# Mutating a minibinder against diadenosine tetraphosphate hydrolase

The target is diadenosine tetraphosphate hydrolase from Bacteriovoracales.

Target sequence: MAEFTLHPRLEDSSVFVCDLDLCQVRLNFDGDLDWLLLIPRRAGLEELIDLDDKDQAQLVKEVNFVSRVLKDEVRPDKINVASLGNQVPQLHIHVIARYKNDRAWPGATFGHPPINEFDEQRAEFWKQKLGLGLN

Starting binder sequence: GAEIIIRAARYFFQYAERRFKNAPPKVKKKLKKLYKEYEKAKKKPPNKKKLKKVFRKLLKLMEENGVGPPDNYDPEQIKKILNQ

Modelled complex:
């Protein structure tokens, strides 16, 4: 069985936040948006259907946990949840806090360059908020 | 506008710096030289044509070294940015 390894394009476009029971959580290098990535720590996953039933249920629990923390901490107008594997095929779930006045509203955030530079302290903030919630 | 190119190039330079962390010194020097060109072209008033040229050079340097763009930018989105 191959070991889990993070795709370099995900690693180099985000910073580590924490590990949940199934997913590694990372924060995209985005200066404007709280844009989290959840990556199930299983080898060879590309699609949701590649997860067994137990891991599919766990993934939904972890997406919902992250979404609740985002809602509580930063009060977004919407939360976007998406999986887009056309460029990086490794299964990764985007969980993004959205505001009616954000730079890309009402469209998806992909392809919209951030206005502000990324602040490394945001990763520490989310580590504190997410690292306590499941264990 | 020049703002979109400035923001996109800044993001791609930061990404490329991380991707080239372990690249040969020659590649790191090329990246650094391109960043200096970007900083000059960005100064007020920004030179949009030079900014596009620097961005294209960065994309070429990435391609030559097997470095694909960040996950959240596809080729059509990159073309749209360059056609601003």
């Amino acid at each position: 069985m191959a070991e889990f390894t993070l795709h370099p394009r995900l690693e180099d476009s985000s910073v580590f936040v924490c590990d949940l029971d199934l997913c590694q959580v990372r924060l995209n290098f985005d200066g404007d948006l709280d844009w989290l990535l959840l990556i199930p720590r299983r080898a060879g996953l590309e699609e949701l259907i590649d997860l067994d039933d137990k891991d599919q249920a766990q993934l939904v629990k972890e997406v919902n946990f992250v979404s609740r923390v985002l809602k509580d901490e930063v009060r977004p107008d919407k939360i976007n949840v998406a999986s887009l594997g056309n460029q990086v095929p490794q299964l990764h779930i985007h969980v993004i806090a959205r505001y009616k006045n954000d730079r890309a509203w009402p469209g998806a955030t992909f392809g919209h360059p951030p206005i502000n530079e990324f602040d490394e302290q945001r990763a520490e903030f989310w580590k504190q908020k997410l690292g306590l919630g499941l264990n | 506008g020049a703002e979109i190119i400035i923001r996109a190039a800044r993001y791609f330079f930061q990404y490329a710096e991380r991707r080239f962390k372990n690249a040969p010194p020659k590649v790191k020097k090329k990246l650094k030289k391109l960043y200096k060109e970007y900083e000059k072209a960005k100064k007020k008033p920004p030179n949009k044509k030079k900014l596009k040229k620097v961005f294209r050079k960065l994309l070429k340097l990435m391609e030559e070294n097997g470095v694909g763009p960040p996950d959240n930018y596809d080729p059509e989105q990159i073309k749209k940015i360059l056609n601003q």

All structures and binding effects here are computed rather than measured, and they may be mistaken.

1. Q84S changes the binder's terminal Gln84, which has no lasting contact with the target. Should this mutation go into affinity maturation? Result: Optional; predicted binding seems unaffected. Ser84 is equally detached, which probably explains why. The starting design remains the parent, the best design so far, on which each step builds.

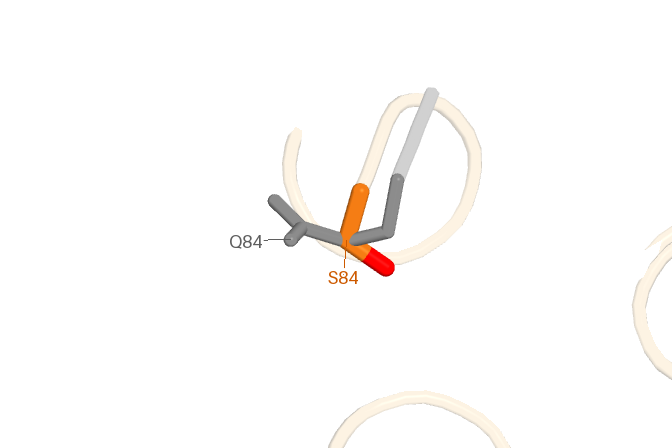
Q84S, with the old side chain gray and the new one orange; target residues, otherwise blue, are too distant to appear. Throughout, dashed lines are the polar contacts of just the one model drawn; the text goes by what most predictions agree on, which may be fewer bonds.

2. D74S removes the charge of Asp74, a binder loop residue that grazes target Gln87. Does it weaken the interaction? Result: No, the modelled interaction is essentially unaffected. Ser74 also just brushes Gln87, so the charge seems to matter little. The parent is unchanged.

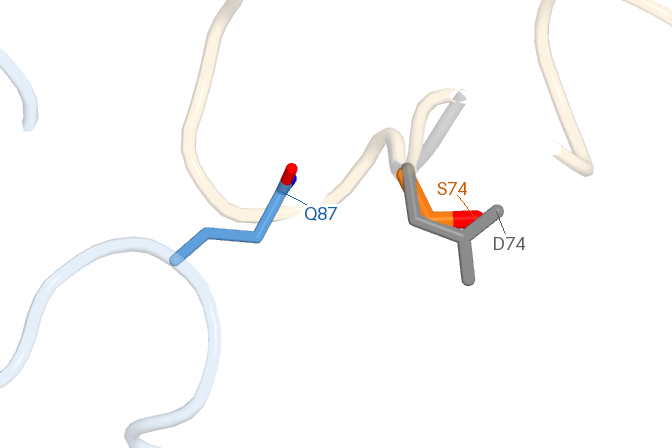
D74S beside target Gln87.

3. D71W replaces the binder's loop residue Asp71, which lies against target Leu10 and Val88, hydrogen-bonds to His92 and uses its backbone to bond to Gln87. What verdict describes the predicted effect on binding? Result: Decline. Trp71 spreads across target Leu10, Ser13, Trp35, Leu37, Val88, His94 and Phe110 and bonds to Ser13, but both old bonds disappear. Binder Tyr15, Asn72 and Tyr73 also lose contacts, suggesting that the bulky ring displaces its neighbours. The parent stays.

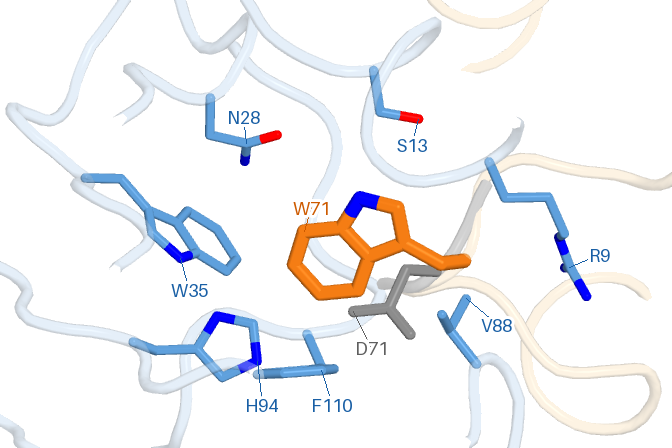
D71W among target Ser13, Trp35, Val88, His94 and Phe110.

4. R10S shortens Arg10 in the binder's first helix, which hydrogen-bonds to the backbone of target Pro114 and Ile115 and rests on Glu117. Does it strengthen binding? Result: No, predicted binding gets weaker. Ser10 holds nothing on the target, probably for lack of reach, and new contacts from binder Gln14 and Arg18 do not compensate. Arg10 is retained.

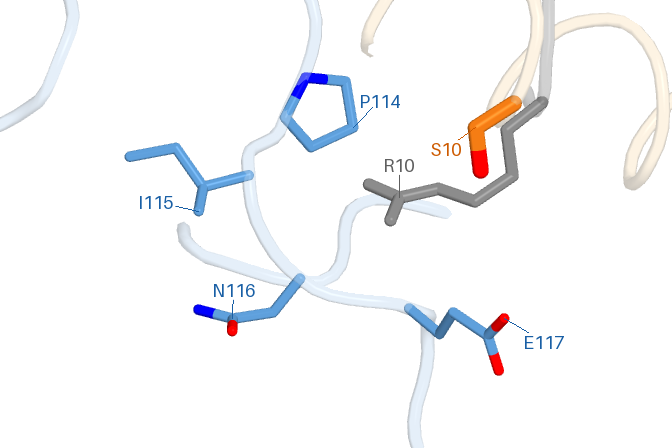
R10S near target Pro114, Ile115 and Glu117.

5. R10A puts a methyl group where binder Arg10 reaches to that same target loop. Would you agree that this variant binds better than the parent? Result: Disagree; it is predicted to bind worse. Ala10 makes no lasting contact, and binder Arg7 slips off target Pro113. Alanine suits a helix, but that apparently cannot offset the missing hydrogen bonds. The mutation is dropped.

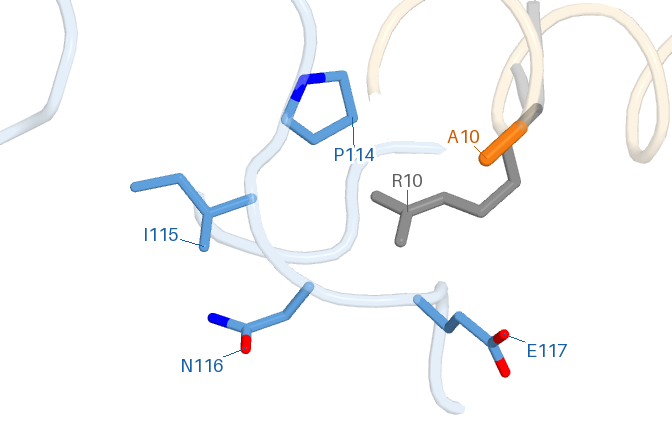
R10A near target Pro114, Ile115 and Glu117.

6. Y73D replaces the binder's loop residue Tyr73, which leans on target Gly111 and bonds through its own backbone to Gln87. Does it belong in affinity maturation? Result: Optional; computed binding seems unaffected. Asp73 only skims those residues, and binder Asn72 leaves target Phe110. New hydrogen bonds from binder Arg7 to the backbone of target Pro113 and Pro114 may balance the losses. The parent stands.

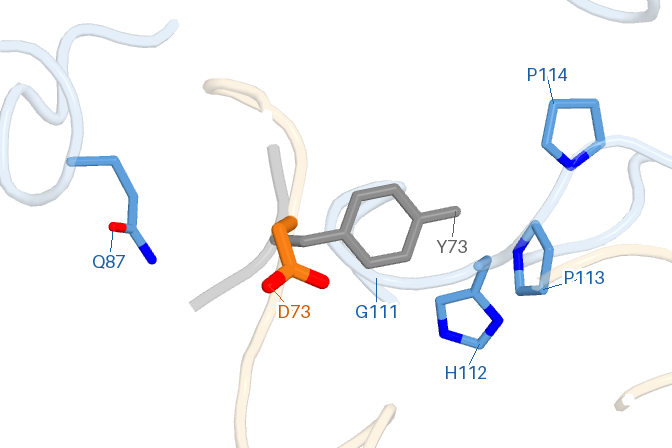
Y73D beside target Gln87, Gly111 and Pro113.

7. R10N substitutes an amide for binder Arg10, the partner of the target backbone at Pro114 and Ile115. Does it weaken the interaction? Result: Yes, the predicted interaction weakens. Asn10 scarcely reaches target Glu117, and binder Arg18 loses its bond to target Asp12. With serine, alanine and asparagine all falling short, the position seems to need a long hydrogen-bond donor. Arg10 stays.

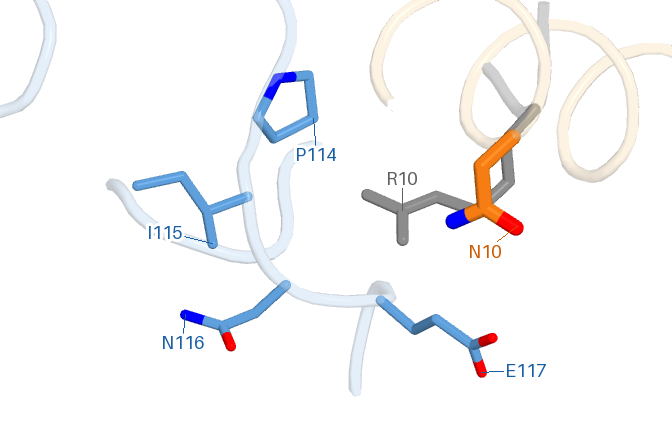
R10N near target Pro114, Ile115 and Glu117.

8. R7M alters Arg7 in the binder's first helix, which lies along target Pro113 and Ile115. What is the expected binding consequence? Result: Decline. Met7 touches the same residues, so the contacts do not explain the loss. The parent keeps Arg7.

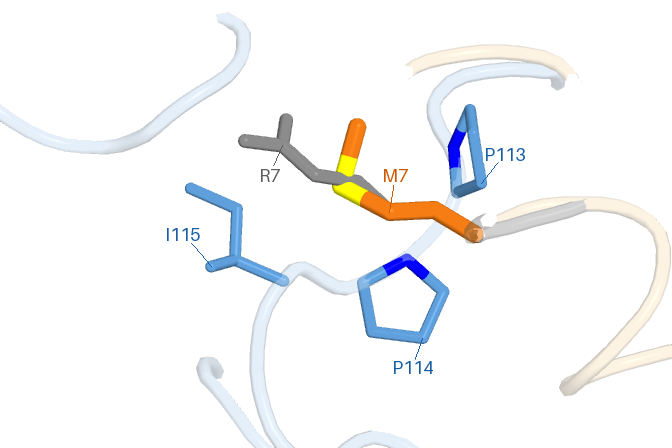
R7M beside target Pro113, Pro114 and Ile115.

9. Y11I exchanges Tyr11, which sits against target Pro114 from the binder's first helix, for a branched aliphatic residue. Does it strengthen binding? Result: No, binding is predicted to weaken. The variant cannot be placed reliably on the target, so its contacts are unknown. Aromatic rings often pair well with proline, and losing that pairing is one possible cause. Tyr11 remains.

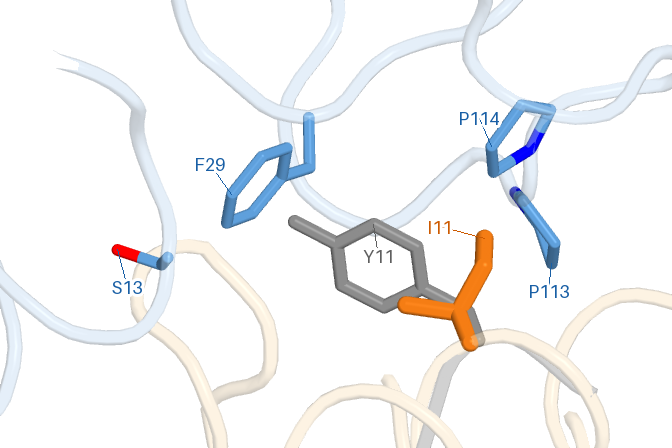
Y11I laid onto the parent's pose, near target Ser13, Phe29 and Pro114.

10. Q77L changes Gln77 in the binder's fourth helix, which hydrogen-bonds to the backbone of target Phe110 and touches Gly111. The claim is that it outperforms the parent: agree or disagree? Result: Disagree; predicted binding is about equal. Leu77 nestles against Phe110 and Gly111, perhaps trading the hydrogen bond for nonpolar contact of similar worth. It is not carried forward.

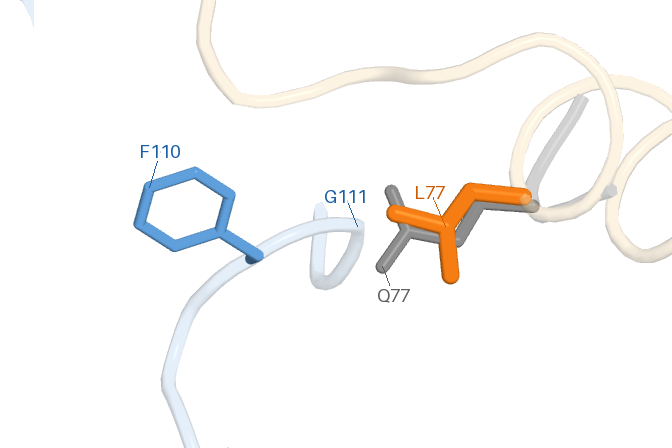
Q77L beside target Phe110 and Gly111.

11. A8G removes the methyl group of Ala8, which meets target Pro113 from the binder's first helix. Should it go into affinity maturation? Result: Yes; it seems to boost predicted binding. Gly8 hardly touches the proline, but binder Ile81 now settles against it, and binder Asp71 rests on target His92. Although glycine usually destabilizes a helix, the freed space may let the surfaces fit more closely. This variant becomes the parent.

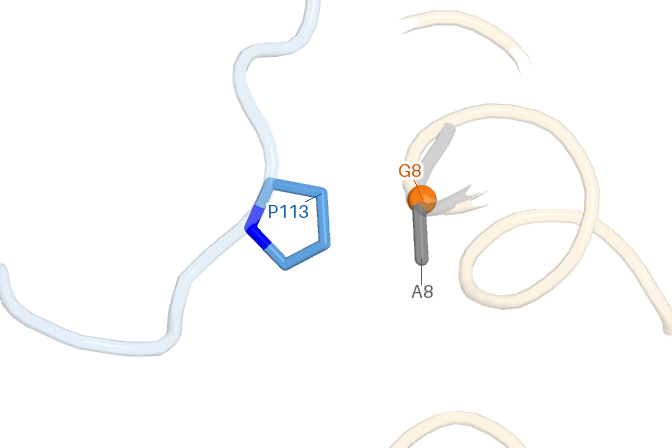
A8G beside target Pro113.

12. Y73F removes the hydroxyl of binder Tyr73, which in this parent contacts target Gly111 and Pro113 and bonds through its backbone to Gln87. Does it weaken the interaction? Result: No, the modelled interaction tightens. Phe73 keeps those contacts and adds target His112, although binder Asp71 loses some packing. A less polar ring may sit better on this target loop; since aspartate is tolerated in the earlier parent, the ring seems useful rather than essential. Y73F joins A8G in the parent.

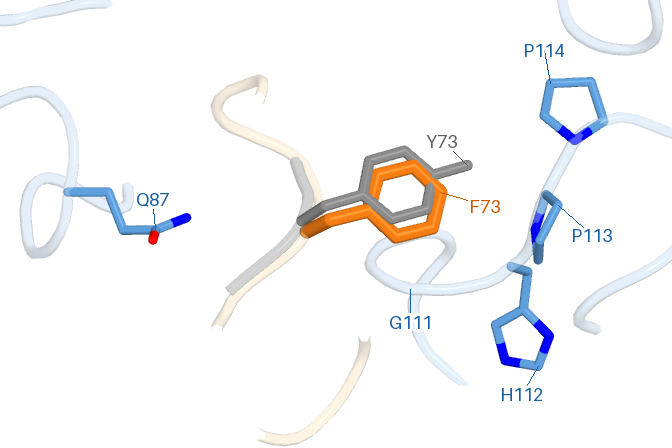
Y73F beside target Gln87, Gly111, His112 and Pro113.

13. Y11W enlarges the ring of binder Tyr11, which still rests on target Pro114. Which word sums up the predicted change in binding? Result: Decline, and a large one. Trp11 keeps Pro114, adds target Ser13 and Phe29, and bonds to the Phe29 backbone. However, hydrogen bonds vanish between binder Gln14 and target Glu117, and between binder Asp71 and target Gln87. The larger ring may shift the binder out of position; taken with Y11I, this suggests a site sensitive to size and shape. The parent keeps Tyr11.

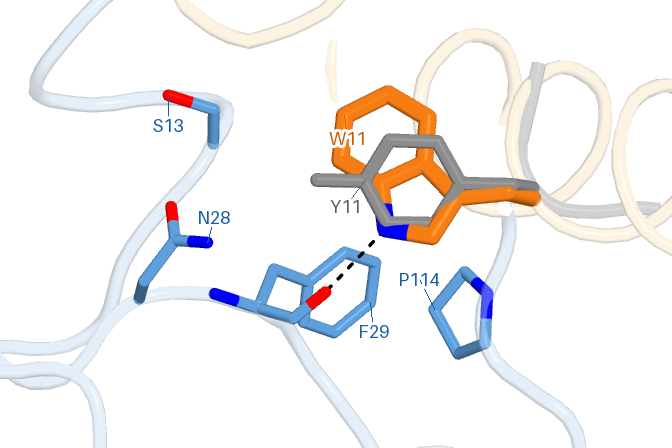
Y11W among target Ser13, Asn28, Phe29 and Pro114.

14. Y15R puts a positive charge in place of Tyr15, which covers target Asp12 and Ser13 from the binder's first helix. Does it strengthen binding? Result: No, computed binding gets weaker. Arg15 keeps both contacts and forms a salt bridge with Asp12, but binder Arg18 and Gln14 lose their hydrogen bonds to target Asp12 and Glu117, respectively. With binder Arg18 and Arg19 already nearby, another arginine may crowd like charges together. Tyr15 stays.

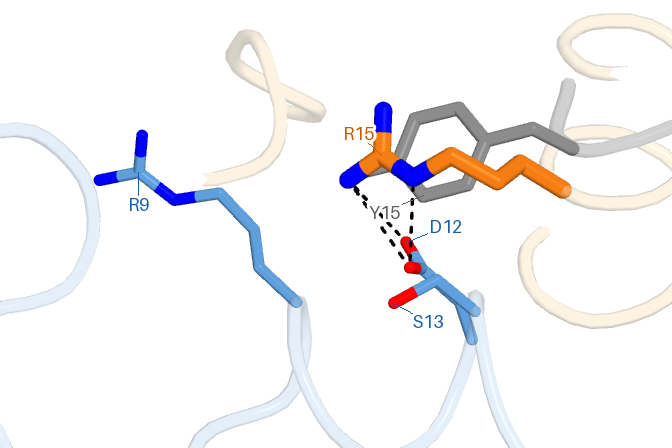
Y15R beside target Arg9, Asp12 and Ser13.

15. D71I replaces binder Asp71, which now touches target Val88 and hydrogen-bonds to Gln87 and His92. Would you agree that this variant binds better than the parent? Result: Agree, it is predicted to bind better. Ile71 gives up those partners for target Arg9, Leu10, Ser13 and Leu37, and its backbone bonds to Ser13. Binder Tyr11 also gains contact with target Phe29 and a bond to its backbone. This partly hydrophobic patch seems to suit a compact nonpolar side chain better than tryptophan's bulk. D71I enters the parent.

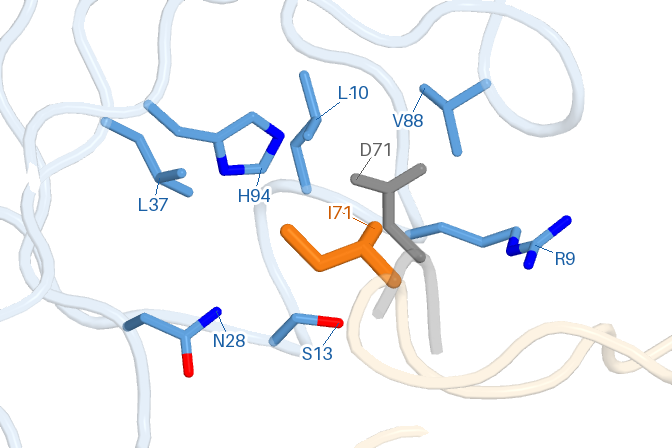
D71I among target Arg9, Leu10, Ser13, Leu37 and Val88.

16. R7N shortens binder Arg7, which in this parent leans on target Ile115. Should it go into affinity maturation? Result: Optional; predicted binding seems unaffected. Asn7 only brushes target Pro113, Pro114 and Ile115, while binder Tyr11 gains a possibly compensating hydrogen bond to target Asn28. R7M comes from a different parent, so the two mutations are hard to compare. The parent retains Arg7.

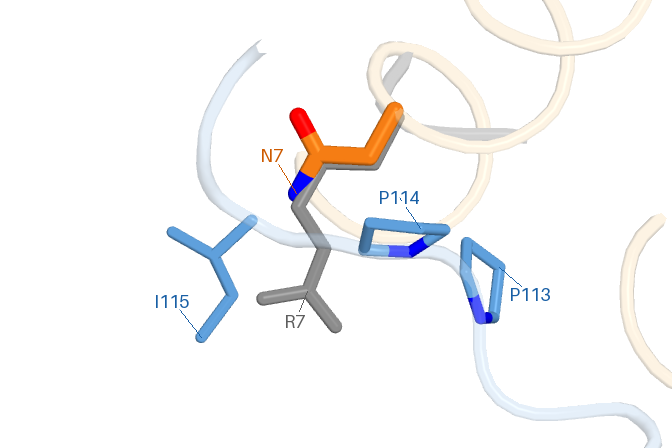
R7N beside target Pro113, Pro114 and Ile115.

The best design combines A8G/D71I/Y73F. It is predicted to bind far better than the starting design, and its interface is modelled with confidence.

Final binder sequence: GAEIIIRGARYFFQYAERRFKNAPPKVKKKLKKLYKEYEKAKKKPPNKKKLKKVFRKLLKLMEENGVGPPINFDPEQIKKILNQ

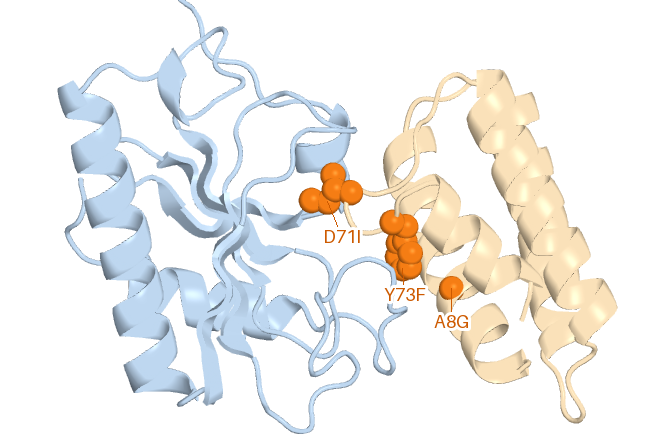
The final complex, with the target pale blue, the binder pale orange and A8G/D71I/Y73F as orange spheres.

The predictions favor a binder that fits closely around the target loop from Phe110 to Glu117. On the binder, that means a long hydrogen-bond donor at Arg10, a tyrosine-sized ring at position 11, minimal bulk at Gly8 and a nonpolar ring at Phe73, supported by hydrogen bonds from Gln14 and Asn72. Against the target helix spanning Arg9 to Ser13, they favor a compact hydrophobic residue at binder position 71 and tyrosine over arginine at 15, while binder Arg18 and Arg19 hold target Asp12.

Binder positions 74, 77 and 84 tolerate the substitutions tried. The predictions disfavor short side chains at 10, methionine at 7, isoleucine at 11, and tryptophan at either 11 or 71, where extra local contacts come with lost hydrogen bonds elsewhere.